The target is a glycosyltransferase subfamily 4-like N-terminal domain-containing protein, possibly just one domain of it. The site was a largely helical surface where acidic side chains lay among hydrophobic ones, and the binder was an antibody Fv.

Target sequence: MSLVLFLSAPFESDVQPNLGLASELITRGEKVTFFSSDEFKQPIEEIGADFKAYNKDLDVFGKVKDTGKPKPGLITALLEPMKFIDDIVVQIRGLKFDYAVFSPSYPYANIISQLLGIPQTALGVSN

Starting Fv: VH: QVQLVQSGAEVKKPGASVKVSCKAFGYTFLRHAIHWVRQAPGQGLEWVGWIIPNSGKTNYAQKFQGRVTMTRDTSISTAYMELSRLRSDDTAVYYCARPGSYSIGLGIWGQGTMVTVSS VL: DIQMTQSPSSVSASVGDRVTIACRASESISYALNWYQQRPGKAPQLLIYAASNLHSGVPSRFSGSGSGTDFTLTINSLQPEDFATYYCQQYYSSPRTFGGGTKLEIK

This is the structural model for those sequences.
């Protein structure tokens, strides 16, 4: 039994292909942990995956439109990626994944793979 | 063709139970959740819950928790919904449905099963 | 539970008209909303998923828009087969909940 990590950007176009692949893997007896945002929780759980939500306070995917706030300073710009990655690492602490699947253009994919010590597979546009 | 075929109409007395079946055709039964939705005569739609055929895991609306049991038989690609301690306000058409492919919306519906609860 | 409120509850229109149906969620559901059509005596049929995506085989005269709490289904150039009841449904949180429906009748 493999344990597979899915890291999908929280958009319909990124989640749908990953739901299909994850559903196939689960049918074959693999276990899937699937990260996205709360609007995808129900569809993810409906295929039998373990849903985990990204930290809502971090906007690494650009979902939150103009808030009218000033641009972040250099220190803030450096800290947000570290907080994003740390949140994922904390949520999966104690789990040993055999590989990861990233949606296309997923932020920090190479860094995350290296920190977790796992091989990655990217879902391409033409797939 | 992809299709869900349900068991026939039922007439029950208050206090009884009913078990409705939903047989899947034309797709891999294990790949898609089966949802149950009901509609009282002249009323709107009400979600009852779902079952994941592969694991047997269920999720019920709180209103039905303790009275509904959803099961499946993977060898015959059939899902079941059993509702116990029936009341007159359980009179409704009960639908099974599944998501369309990877669509989040319920794209495939059974024909419905009328359950009438009367003394 | 997230409550879904549809308006109007019924509307009379003629073939060729443009009709707009509204759906409001009691709290933000992002774009996690489906629209269904139900003809009398028939099971519901999916029209739109994720607020704005047409389900396979649905005519382009149907469109959906909105996010957060306010959503709209628009039917351009009504056809005779469009006279039915329309339901929105949120899938943001369990339980999935439907709006009360909007009956579209011939004028």
């Amino acid at each position: 039994m493999s344990l597979v990590l899915f890291l999908s950007a929280p958009f319909e176009s990124d989640v749908q292909p990953n739901l299909g692949l994850a559903s196939e893997l689960i049918t074959r007896g693999e276990k899937v942990t699937f990260f996205s945002s709360d609007e995808f929780k129900q569809p993810i759980e409906e295929i039998g995956a373990d849903f985990k939500a990204y930290n809502k306070d971090l906007d690494v995917f650009g979902k939150v439109k103009d808030t009218g706030k000033p641009k972040p300073g250099l220190i803030t710009a450096l800290l947000e990626p570290m907080k994003f990655i740390d949140d994922i690492v904390v949520q999966i602490r104690g789990l040993k994944f055999d590989y990861a699947v990233f949606s296309p253009s997923y932020p920090y994919a190479n860094i995350i793979s290296q920190l977790l010590g796992i091989p990655q597979t990217a879902l391409g546009v033409s797939n | 063709q992809v299709q869900l075929v349900q068991s026939g109409a039922e007439v029950k007395k208050p206090g009884a139970s009913v078990k409705v079946s939903c047989k899947a055709f034309g797709y891999t039964f294990l790949r898609h959740a089966i949802h149950w939705v009901r509609q009282a005569p002249g009323q709107g739609l009400e979600w009852v819950g779902w079952i994941i055929p592969n694991s047997g895991k269920t999720n019920y609306a709180q209103k039905f928790q303790g009275r509904v049991t959803m099961t499946r038989d993977t060898s015959i690609s059939t899902a079941y919904m059993e509702l116990s301690r029936l009341r007159s306000d359980d009179t409704a058409v009960y639908y099974c449905a599944r998501p369309g492919s990877y669509s989040i919306g319920l794209g495939i519906w059974g024909q419905g099963t009328m359950v009438t609860v009367s003394s | 539970d997230i409550q879904m409120t549809q308006s109007p509850s019924s509307v009379s229109a003629s073939v060729g008209d443009r009709v707009t149906i509204a759906c409001r969620a009691s709290e933000s559901i992002s774009y996690a909303l489906n629209w269904y059509q139900q003809r009398p005596g028939k099971a519901p049929q999916l029209l739109i998923y994720a607020a704005s995506n047409l389900h396979s085989g649905v005519p382009s005269r149907f469109s959906g828009s909105g996010s957060g709490t306010d959503f709209t289904l628009t039917i351009n150039s009504l056809q005779p087969e469009d006279f039915a009841t329309y339901y929105c449904q949120q899938y943001y949180s369990s339980p999935r909940t439907f709006g009360g429906g909007t009956k579209l009748e011939i004028k």

All structures and changes in binding described here were computed by a model, and none was measured at the bench. Numbering runs sequentially along each chain, with binder residues marked VH or VL.

## Mutant 1: VH Ser103Gly

VH Ser103, in CDR-H3, only grazed target Gln16. With glycine there, predicted binding was far stronger, and this became the working design. The glycine lay lightly against target Gln16 and Pro43, adding little contact, so the benefit may have come from relieved crowding or a freer loop backbone.

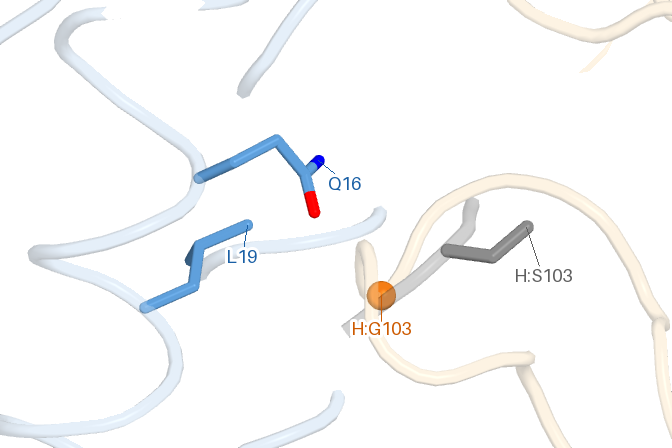
VH Ser103Gly near target Gln16 and Leu19, with the old side chain gray, the new residue orange and the target's residues blue. These views use one predicted model apiece and draw its polar contacts as dashes; the text counts only contacts that most of the models share.

## Mutant 2: VH Leu30Ile

In CDR-H1, VH Leu30 rested against target Thr27. Its isomer isoleucine made a far poorer predicted binder, which the model could not place with confidence. Branching closer to the backbone may have disturbed the loop, but there were no reliable contacts to check.

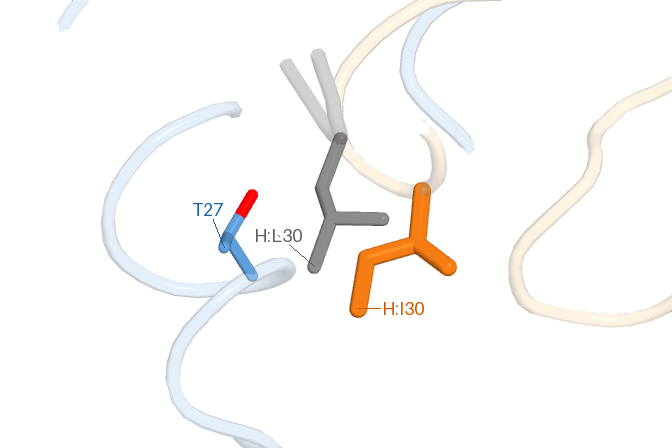
VH Leu30Ile beside target Thr27.

## Mutant 3: VH Leu30Ile + VL Tyr49Asn

The same change beside target Thr27 was paired with one at framework residue VL Tyr49, which leaned on target Glu12. The pair was predicted to be very harmful, leaving no trustworthy pose. Since VH Leu30Ile had done that alone, the effect of losing the tyrosine remained unknown.

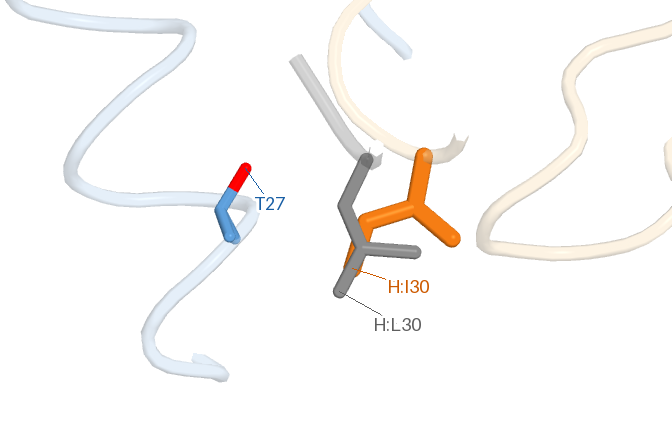
The VH Leu30Ile change of this pair, with target Thr27.

## Mutant 4: VH Arg31Glu + VL Tyr92His

VH Arg31 in CDR-H1 made a backbone hydrogen bond to target Ser23, while VL Tyr92 in CDR-L3 covered target Asp38 and Glu39. By the model, the double mutant was far less likely to bind, and its placement was uncertain. A glutamate near target Glu24 could have been repelled, but either change might have been responsible.

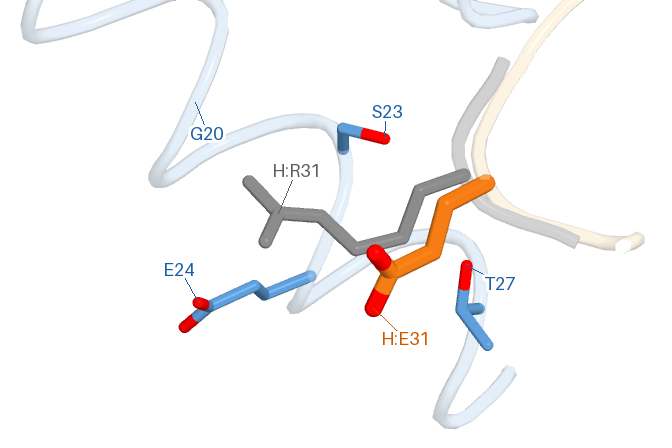
VH Arg31Glu with target Gly20, Ser23, Glu24 and Thr27.

## Mutant 5: VH Arg31Ser

Here VH Arg31, the backbone hydrogen-bond partner of target Ser23, was shortened to serine. The change was predicted to be harmless but brought no clear gain and was not kept. The bond survived, and across the interface VL Ser30 gained a hydrogen bond to target Glu39. The long, charged side chain thus seemed dispensable.

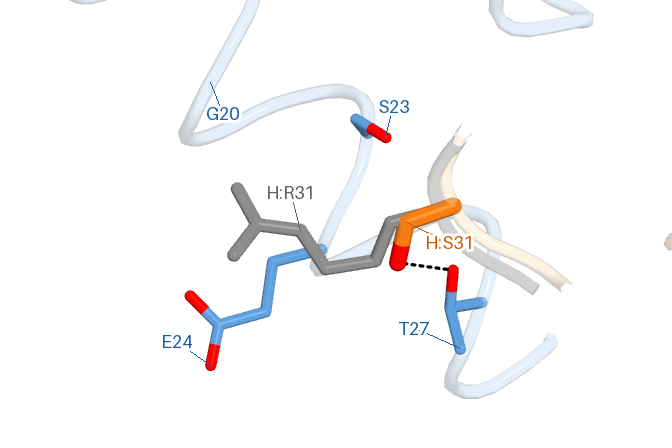
VH Arg31Ser with target Gly20, Ser23, Glu24 and Thr27.

## Mutant 6: VL Ser30Phe

In the working design, VL Ser30 of CDR-L1 just reached target Glu39. Predicted binding was much weaker with phenylalanine, although the ring settled against that glutamate and VL Tyr31 picked up target Phe40. Covering a carboxylate with a group that offers no hydrogen bond may have cost more than the packing returned.

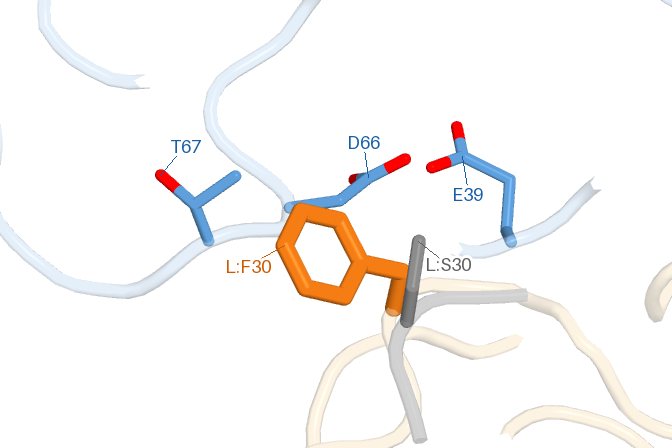
VL Ser30Phe near target Glu39, Asp66 and Thr67.

## Mutant 7: VL Tyr92Arg

Arginine replaced the VL Tyr92 ring that lay over target Asp38 and Glu39. The result was a poorer predicted binder. The arginine touched both acids and formed a salt bridge with target Asp38, while VH His35 gained packing against target Glu46. An ion pair on a flexible side chain apparently did not make up for the flat, rigid ring.

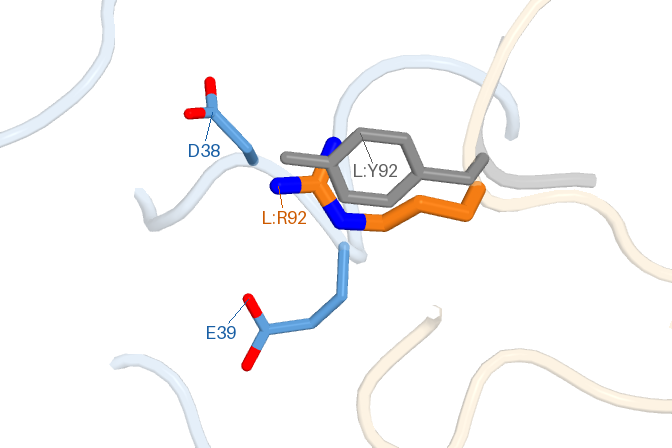
VL Tyr92Arg beside target Asp38 and Glu39.

## Mutant 8: VH Tyr102Asn

VH Tyr102 in CDR-H3 pressed against target Gln16. Exchanging it for asparagine was predicted to be helpful, and the change joined VH Ser103Gly in the working design. The asparagine merely brushed target Gln16 and Leu19, suggesting that this stretch of loop fitted the helix more easily with less bulk.

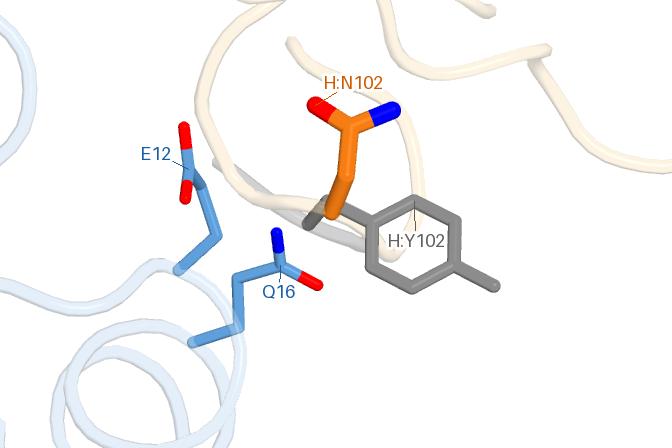
VH Tyr102Asn with target Glu12 and Gln16.

## Mutant 9: VH Ala33Lys

The methyl group of VH Ala33, in CDR-H1, sat against target Glu46. Lysine made the Fv far less likely to bind, by the model, and no dependable complex emerged. VH His35, VH Trp50, VH Ile52 and VL Arg96 had surrounded that glutamate from the start, so there was probably no room for a long side chain, even one of complementary charge.

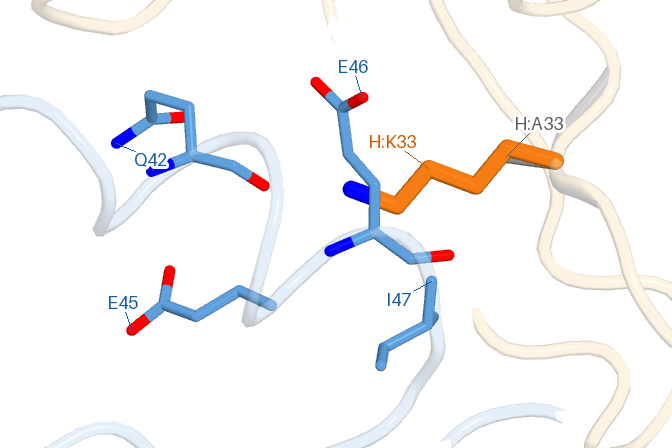
VH Ala33Lys, laid onto the working design's pose, with target Gln42, Glu45, Glu46 and Ile47.

## Mutant 10: VH Gly103Ile

VH Gly103 now skimmed target Leu19 and Pro43. Putting isoleucine there weakened predicted binding, so glycine stayed. The new side chain met target Leu19 and VH Asn102 gained a backbone hydrogen bond to target Gln16, but VH Leu30 lost its packing with target Thr27, as did VH Ile104 with target Phe40. With serine also inferior, the position seemed to need glycine's smallness or flexibility.

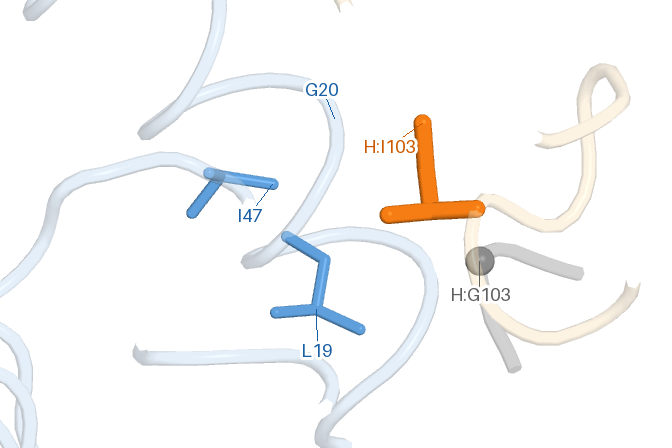
VH Gly103Ile among target Leu19, Gly20 and Ile47.

## Mutant 11: VL Ala32Lys + VL Asn53His

Both original residues made only glancing contacts, VL Ala32 in CDR-L1 with target Glu39, and VL Asn53 in CDR-L2 with target Glu12 and Lys69. Together the changes were predicted to be very harmful, and the model found no convincing arrangement. Lysine may have crowded the neighboring loops, though neither change was tested alone.

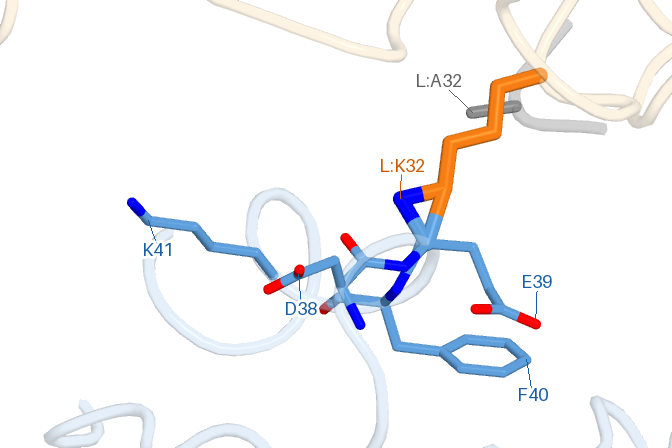
VL Ala32Lys with target Asp38, Glu39, Phe40 and Lys41.

## Mutant 12: VH Arg31Lys

At this stage VH Arg31 lay against target Glu24 and formed a salt bridge with it, besides the backbone bond to target Ser23. Lysine left predicted binding about the same, and arginine was retained. Both the bond and the bridge persisted, as suits a conservative exchange, although the earlier serine suggested that the charge mattered little.

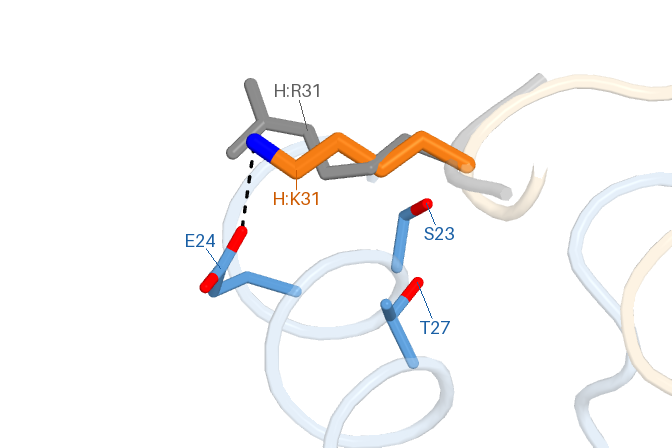
VH Arg31Lys beside target Ser23, Glu24 and Thr27.

## Mutant 13: VH Asn102Tyr + VL Ala50Val

VH Asn102 lightly touched target Gln16 and Leu19, while VL Ala50 in CDR-L2 abutted target Glu12 and made a backbone hydrogen bond to target Lys69. This mutant was a poorer predicted binder. The tyrosine lay on target Gln16 and Gly20, and the valine, joined by VL Tyr49, contacted target Glu12, but the bond to target Lys69 was gone. The result fitted the earlier preference for asparagine, though valine may have contributed.

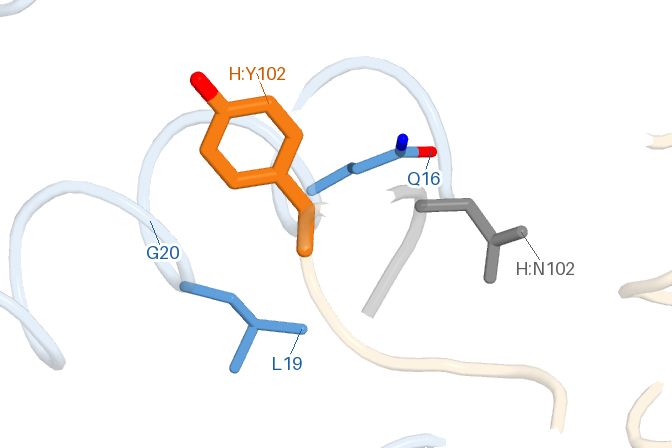
VH Asn102Tyr with target Gln16, Leu19 and Gly20, the working design laid onto the mutant's pose.

## Mutant 14: VL Tyr92His

VL Tyr92, now resting on target Asp38, was this time changed to histidine alone. Predicted binding was far weaker. The smaller, more polar ring scarcely reached target Asp38 and Gln42, which again pointed to a need for tyrosine's broad face. This change could therefore have accounted for mutant 4 without any harm from VH Arg31Glu.

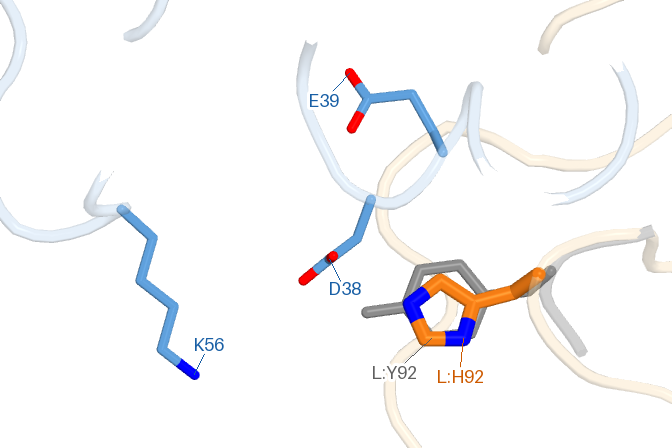
VL Tyr92His near target Asp38, Glu39 and Lys56.

## Mutant 15: VL Arg96Tyr

From CDR-L3, VL Arg96 formed a salt bridge with target Glu46. Tyrosine was predicted to be very harmful, and the Fv could no longer be positioned reliably. The likeliest explanation was that an enclosed carboxylate had lost its countercharge, though the ring may also have fitted poorly.

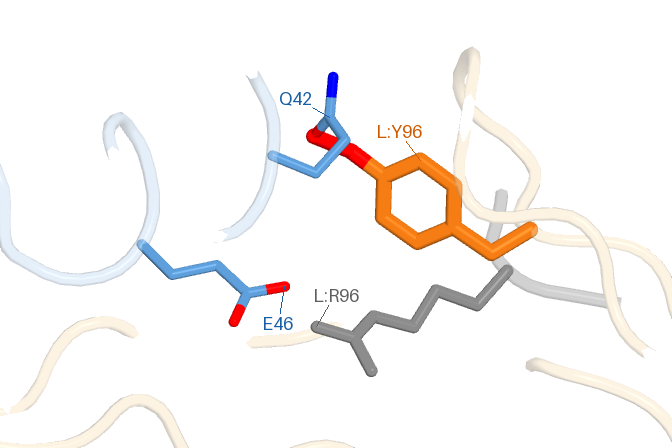
VL Arg96Tyr with target Gln42 and Glu46.

## Mutant 16: VH Ile104Phe + VL Tyr31Lys

VH Ile104 in CDR-H3 sat on target Phe40 and Pro43, and VL Tyr31 in CDR-L1 lay against target Glu39, Lys69 and Pro70. By the model, this mutant was more likely to bind, and both changes were kept. The phenylalanine held the isoleucine's partners and also reached target Glu12, Val15, Gln16 and Leu19, whereas the lysine only grazed target Glu39. Better filling of the space between the helices was a plausible cause, but the two changes were never separated.

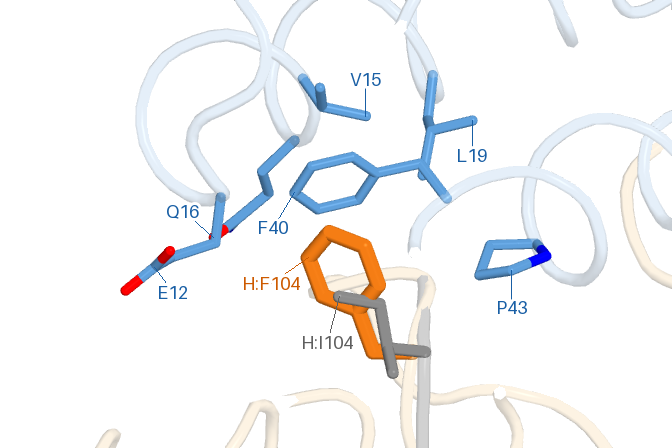
VH Ile104Phe among target Glu12, Val15, Gln16, Leu19, Phe40 and Pro43.

## The resulting design

The best design carried VH Tyr102Asn + VH Ser103Gly + VH Ile104Phe + VL Tyr31Lys. It was a far better predicted binder than the starting Fv, with a confidently modelled interface.

Final Fv: VH: QVQLVQSGAEVKKPGASVKVSCKAFGYTFLRHAIHWVRQAPGQGLEWVGWIIPNSGKTNYAQKFQGRVTMTRDTSISTAYMELSRLRSDDTAVYYCARPGSNGFGLGIWGQGTMVTVSS VL: DIQMTQSPSSVSASVGDRVTIACRASESISKALNWYQQRPGKAPQLLIYAASNLHSGVPSRFSGSGSGTDFTLTINSLQPEDFATYYCQQYYSSPRTFGGGTKLEIK

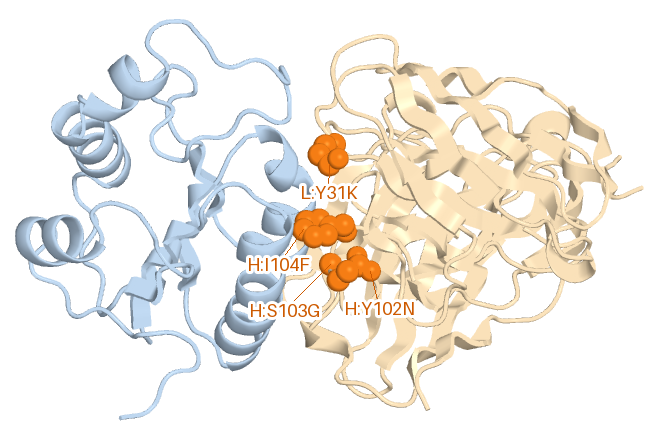
The whole final complex, with the target pale blue, the binder pale orange and the side chains that differ from the start as orange spheres.

## What this target wants

The predictions favored a snug, charge-matched enclosure for target Glu46, with a small residue at VH 33 and arginine at VL 96. A hydrogen bond from VH His35 and packing from VH Trp50 and VH Ile52 completed it, though those three were never varied. In CDR-H3 they favored compact asparagine at VH 102 and glycine at VH 103, followed by a hydrophobic side chain at VH 104. Phenylalanine there, tested only alongside VL Lys31, spanned the patch around target Val15, Leu19, Phe40 and Pro43.

Toward the edges, the model preferred tyrosine at VL 92 over target Asp38 and Glu39, small polar serine at VL 30, and leucine rather than isoleucine at VH 30. VH 31 was more forgiving, keeping its backbone bond to target Ser23 as arginine, lysine or serine. The predictions argued against bulk at VH 33, VH 103 or VL 30, and against adding positive charge simply because the site is acidic: extra contacts, even a new salt bridge, did not ensure stronger predicted binding.